Scientist: The target is a relaxase/mobilization nuclease domain-containing protein from Lentilactobacillus hilgardii.

Target sequence: MATTHIKRSTSASRLVNYAEKRAVKQDGLNLDIQYAKSEFKQVRDIYGNPGRTQAYASRIAFSPLEFNPKDPHDQTTVLAVAKEVYAKAYPNQQVALYEHADTDSLHVHAVIGAINLETGQKCTVIGINTVIT

Starting binder: MTEEELVEEFAERSGLPKDSQQARAFVRAALEVAEERGDDKLQRALYALIQNGAAVLAFPEEEEE

Colleague: All structures and binding outcomes here are computed predictions, not measurements.

Scientist: Evaluate R44N/V56I in the binder. Arg44 forms a salt bridge with target Glu66, and loop residue Val56 rests against target His5, Ile6 and Ser58.

Colleague: Predicted affinity shows no discernible change, so the start remains the incumbent. The binder shifts and both new residues merely graze the target, suggesting the original contacts are dispensable.

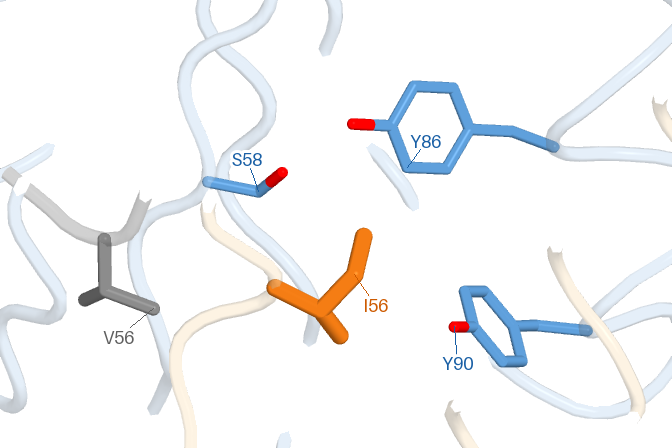
V56I near target Ser58, Tyr86 and Tyr90, with the old side chain gray (overlaid on the new pose), the new orange and the target blue. Each close-up shows one of several predicted models, with close polar atoms joined by dashes; only those that persist from model to model count as bonds in the text.

Scientist: Would A30K/K41E/R44A/A45V be stronger or weaker? Ala30 touches target Val85; Lys41, Arg44 and Ala45 gather around target Glu66, with Lys41 also bridging to target Asp74.

Colleague: Much weaker, the prediction suggests, with no reliable placement. Removing positive charges and adding glutamate beside an acidic patch could explain it, though no mutation is isolated.

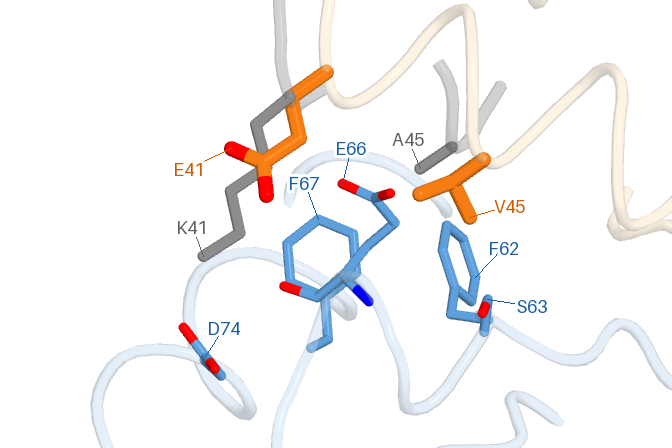
K41E/A45V overlaid on the earlier pose, near target Glu66, Phe67 and Asp74.

Scientist: Rate R13M/A30L. Arg13 skims target Thr4, and Ala30 meets target Val85.

Colleague: Most likely neutral for binding. Met13 finds no lasting partner, while Leu30 keeps the Val85 contact, so a larger hydrophobic group apparently fits without helping.

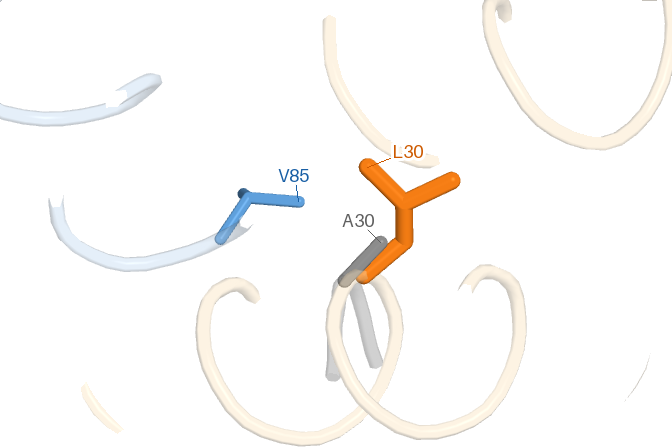
A30L beside target Val85.

Scientist: With E32K/L42V, would binding suffer? In the second helix, Glu32 pairs with target Lys88; in the third, Leu42 contacts target Phe67 and Val81.

Colleague: No, predicted binding improves, making this the incumbent. Lys32 still touches Lys88 without the salt bridge, and Val42 keeps only Val81. The binder resettles, bringing its Phe26 against target Tyr90, perhaps helped by the smaller valine.

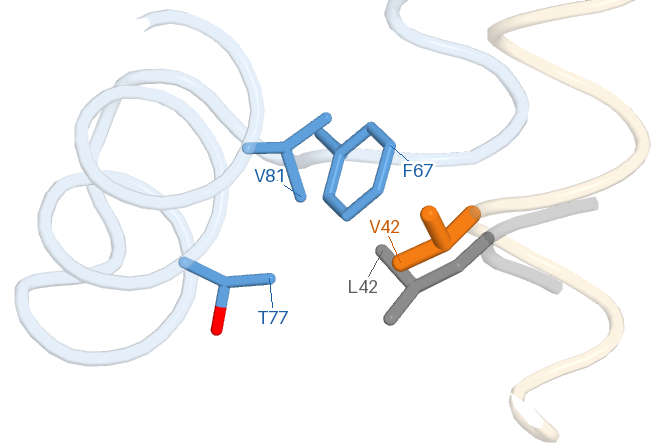
L42V among target Phe67, Thr77 and Val81.

Scientist: Judge A54Q, at a loop residue with no stable target contact. Does binding drop?

Colleague: No, it is predicted to hold steady. Gln54 only brushes target Arg59 and Ile60, probably too lightly to matter.

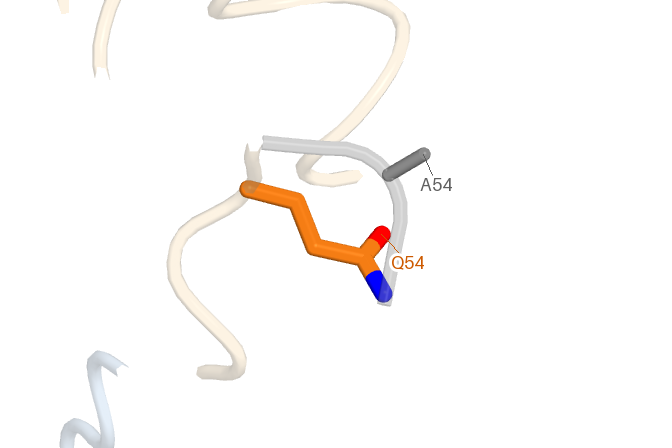
A54Q, with the old binder overlaid on the new pose.

Scientist: Evaluate F26L/A29Q/E36Y/L49V. Phe26 nestles among target Ile60, Val85, Tyr86 and Tyr90. Ala29 touches target Val85, Lys88 and Ala89, Glu36 pairs with that lysine, and Leu49 meets target Ile60.

Colleague: Predicted affinity falls sharply, and no convincing pose emerges. Shrinking the hydrophobic residues may leave gaps, while glutamine could crowd a snug spot.

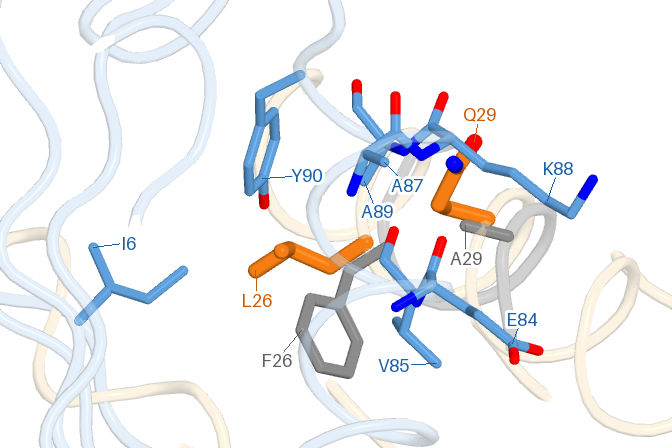
F26L/A29Q overlaid on the earlier pose, near target Val85, Lys88, Ala89 and Tyr90.

Scientist: Is F26K/A54M stronger or weaker? It replaces that same phenylalanine and the free loop alanine.

Colleague: Far weaker in the model, with no trustworthy pose. Position 54 tolerated glutamine, so I suspect the loss of the aromatic ring from its hydrophobic pocket.

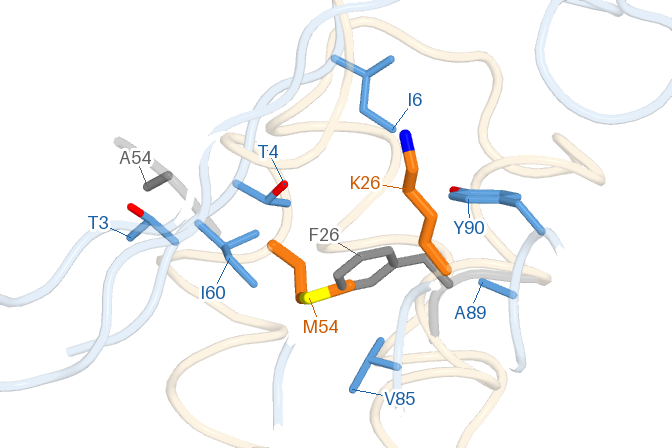
F26K/A54M overlaid on the earlier pose, near target Thr4, Ile60, Val85 and Tyr90.

Scientist: Rate K32E/A54Q. Lys32 lies against target Lys88, and Ala54 has no regular partner.

Colleague: Probably neutral for predicted binding, although Glu32 restores the salt bridge. Since A54Q alone was also neutral, charge at 32 seems unimportant, hinting that L42V drove the earlier gain.

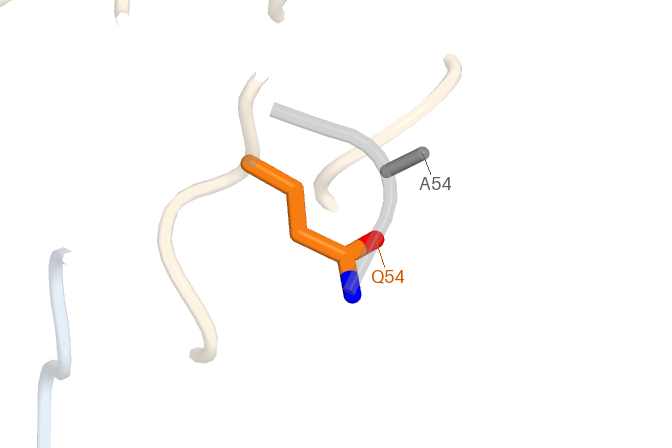
A54Q in this variant, with the old binder overlaid on the new pose.

Scientist: Would S14I hurt binding? Ser14, in the first helix, makes no consistent target contact.

Colleague: No, modelled binding improves, and this step supplies the new incumbent. Ile14 packs against target Thr4 and makes a backbone hydrogen bond with it. As the pose adjusts, binder Ala54 pairs backbones with target Ala61. Added hydrophobic surface plausibly helps seat the neighboring loop.

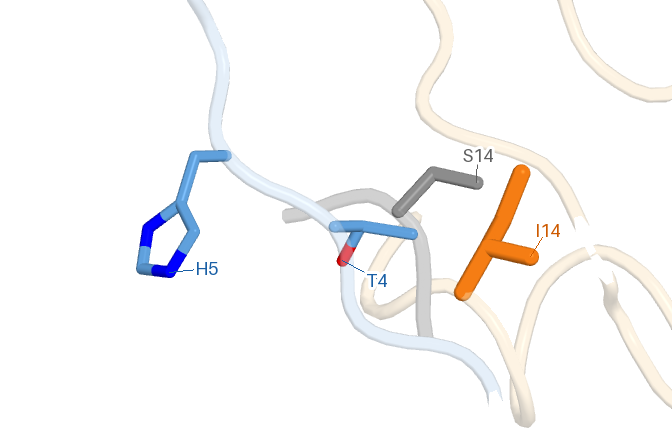
S14I beside target Thr4 and His5.

Scientist: Does binding drop with V33T/V56E? Val33 touches target Glu84, Val85 and Lys88. Val56 contacts target Thr4, His5 and Arg59, and its backbone bonds to target Ser58 and Arg59.

Colleague: No, the prediction stays level. Thr33 hydrogen-bonds to Lys88, and Glu56 adds a salt bridge to Arg59 while retaining the backbone bonds. The polar gains may just offset lost packing.

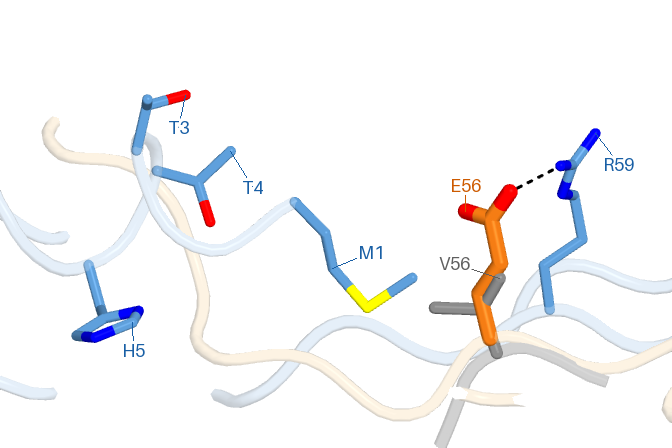
V56E near target Thr4, His5 and Arg59.

Scientist: Evaluate A25V/K41R/L49M/E65W. Ala25 grazes target Ala89, Lys41 engages target Glu66, Phe67 and Asp74, and Leu49 touches target Ile60. Glu65, ending the tail, is unattached.

Colleague: Predicted affinity increases, so this becomes the incumbent. Trp65 settles against target Leu15, Ala19, Ala57, Ser58 and His109, and Val25 against target Ala89 and Gly127. Arg41 keeps the Asp74 bridge and bonds to the Glu66 backbone; Met49 stays on Ile60. Binder Ile14 loses its Thr4 packing. The tryptophan looks like a new anchor, but the credit can't be separated.

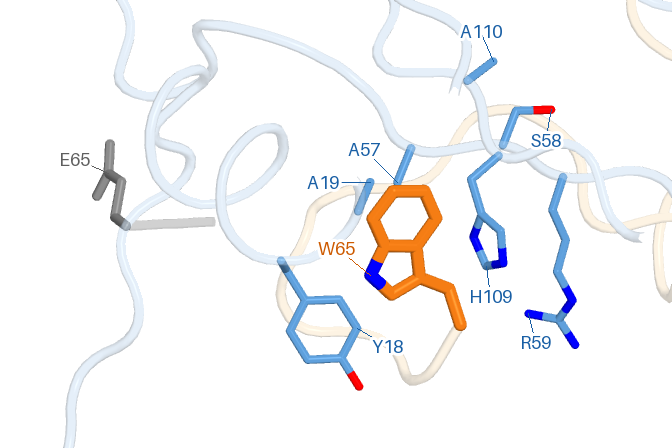
E65W near target Ala19, Ala57, Ser58 and His109, with the old binder overlaid on the new pose.

Scientist: Would E61M be stronger or weaker? Tail residue Glu61 leans on target Leu15.

Colleague: Neither; it seems equivalent in the model. Met61 makes no persistent contact, so its hydrophobicity apparently goes unused.

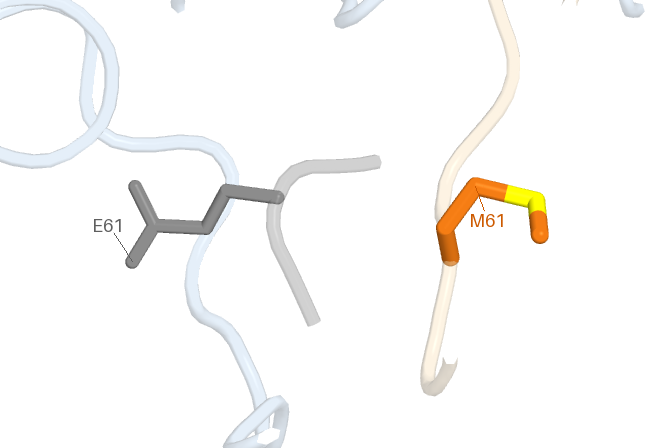
E61M, with the old binder overlaid on the new pose.

Scientist: Rate A58P/F59L. Ala58 touches target Tyr56 and Ile126, while Phe59 packs and pairs backbones with target Ala57.

Colleague: Neutral for binding, by prediction. Pro58 keeps both partners and Leu59 disengages, suggesting this phenylalanine contributes little.

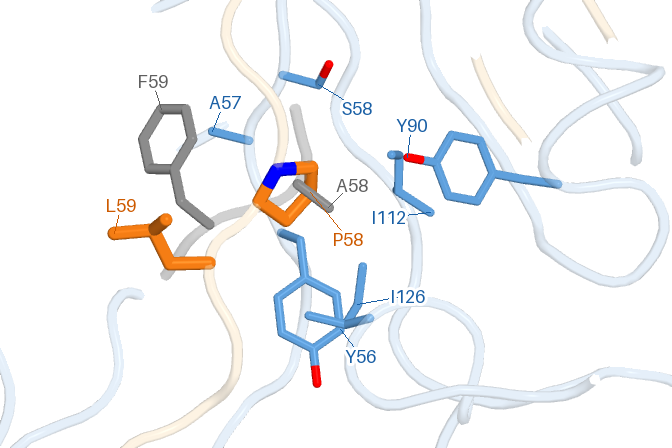
A58P/F59L near target Tyr56, Ala57 and Ile126.

Scientist: Would binding suffer from K32M/E36D/F59M/E62F? Lys32 and Glu36 meet target Lys88, Phe59 meets target Ala57, and Glu62 touches target Arg8.

Colleague: No, it is expected to hold. Met32 still touches Lys88 and Asp36 preserves the salt bridge. Met59 and Phe62 lose contact, again implying a forgiving stretch of tail.

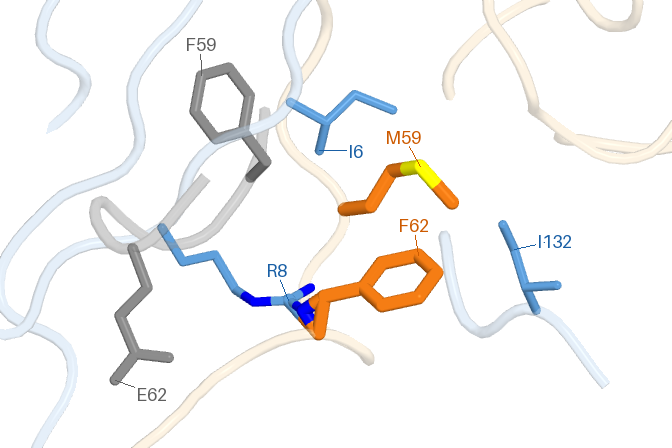
E62F/F59M near target Ile6, Arg8 and Ile132, with the old binder overlaid on the new pose.

Scientist: Judge A29P/K32D/V42I/A54V: does binding drop? Ala29 sits against target Lys88 and Ala89, Lys32 against that lysine, and Val42 against target Val81. Ala54 pairs backbones with target Ala61.

Colleague: Yes, predicted binding drops steeply. Pro29 and Asp32 keep their partners and Ile42 adds target Thr77, but Val54 trades its backbone pairing for target Thr4. Binder Val56 also loses its bond to target Ser58. Proline may distort the helix, or the loop may be unseated.

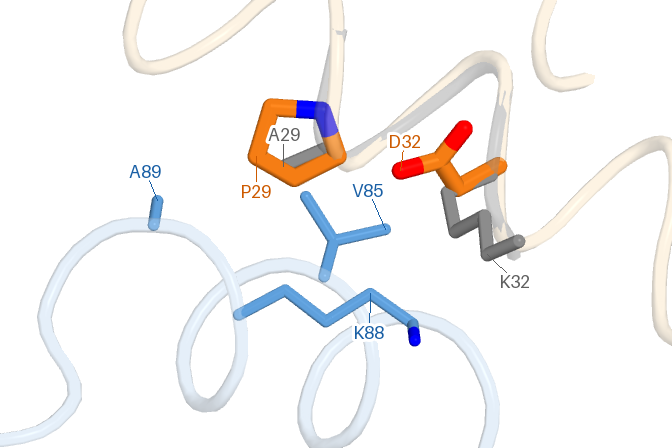
A29P/K32D beside target Val85, Lys88 and Ala89.

Scientist: Evaluate V56I/P60G. Val56 holds target Ser58 and Arg59 through its backbone, and Pro60 skims target Tyr56.

Colleague: There is no discernible effect on computed affinity. Ile56 preserves those bonds, which presumably depend little on the side chain. Gly60 pairs backbones with target Lys7, without evident benefit.

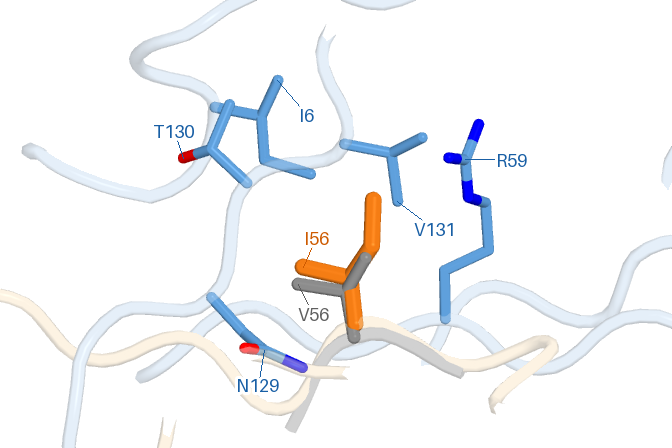
V56I near target Ile6, Arg59 and Thr130.

Scientist: Is E61K stronger or weaker? It reverses the charge of the glutamate touching target Leu15.

Colleague: Predicted binding is equivalent. Lys61 has no stable partner, as with methionine, so this position probably matters little.

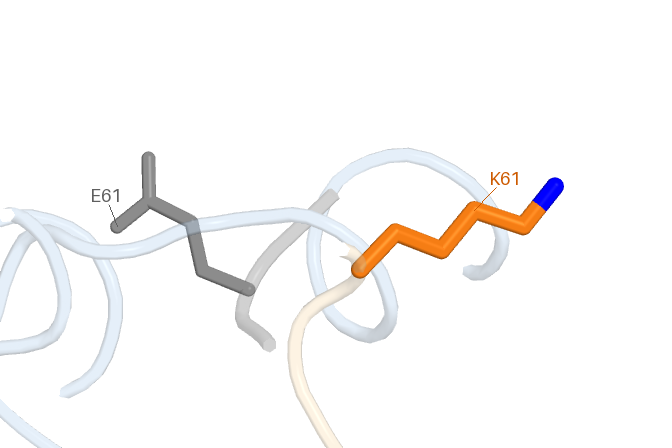
E61K, with the old binder overlaid on the new pose.

Scientist: Rate E64V, at a tail residue that doesn't engage the target.

Colleague: Neutral in the prediction. Val64 also stays clear, presumably leaving its hydrophobic surface exposed.

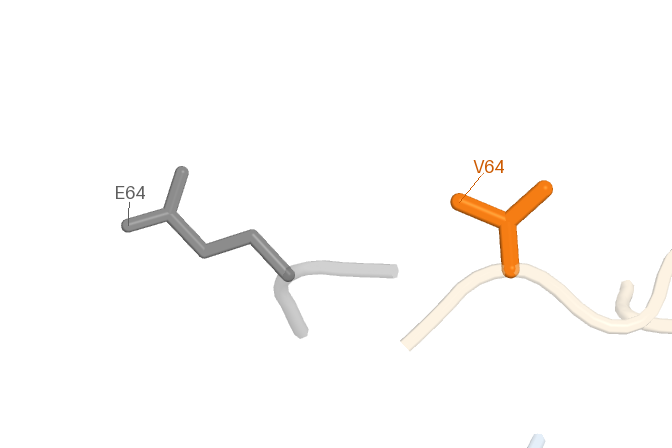
E64V, with the old binder overlaid on the new pose.

Scientist: Which design is best overall?

Colleague: The incumbent carrying S14I/A25V/E32K/K41R/L42V/L49M/E65W, predicted to bind far better than the start.

Final binder: MTEEELVEEFAERIGLPKDSQQARVFVRAALKVAEERGDDRVQRALYAMIQNGAAVLAFPEEEEW

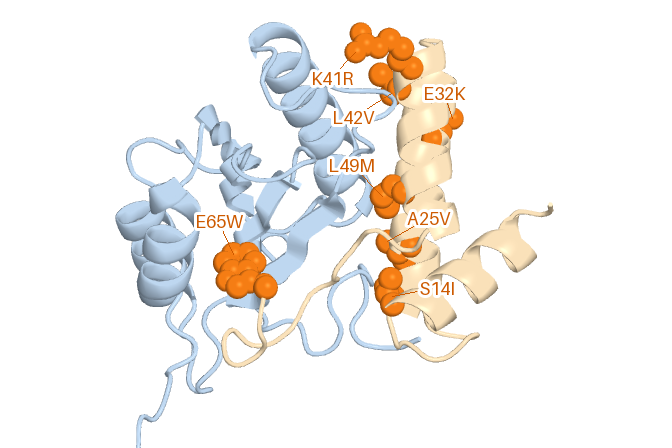
The final complex, with the target pale blue, the binder pale orange and mutated side chains as orange spheres.

Scientist: What does this target want from a binder?

Colleague: The predictions favor a hydrophobic core: binder Phe26 among target Ile60, Val85, Tyr86 and Tyr90, supported by compact Val25, Ala29 and Val42, plus Met49. Around it, the best design matches charges, pairing binder Arg41 with target Asp74, binder Arg37 with target Glu84, and binder Glu36 with target Lys88. They also favor isoleucine at binder position 14, backbone pairing through 54 and 56, and probably a large aromatic at 65 near target Leu15 and His109.

Binder positions 32, 59, 61, 62 and 64 appear tolerant. The predictions argue against replacing Phe26 or Ala29, or putting an acid at 41, although each was seen only alongside other mutations.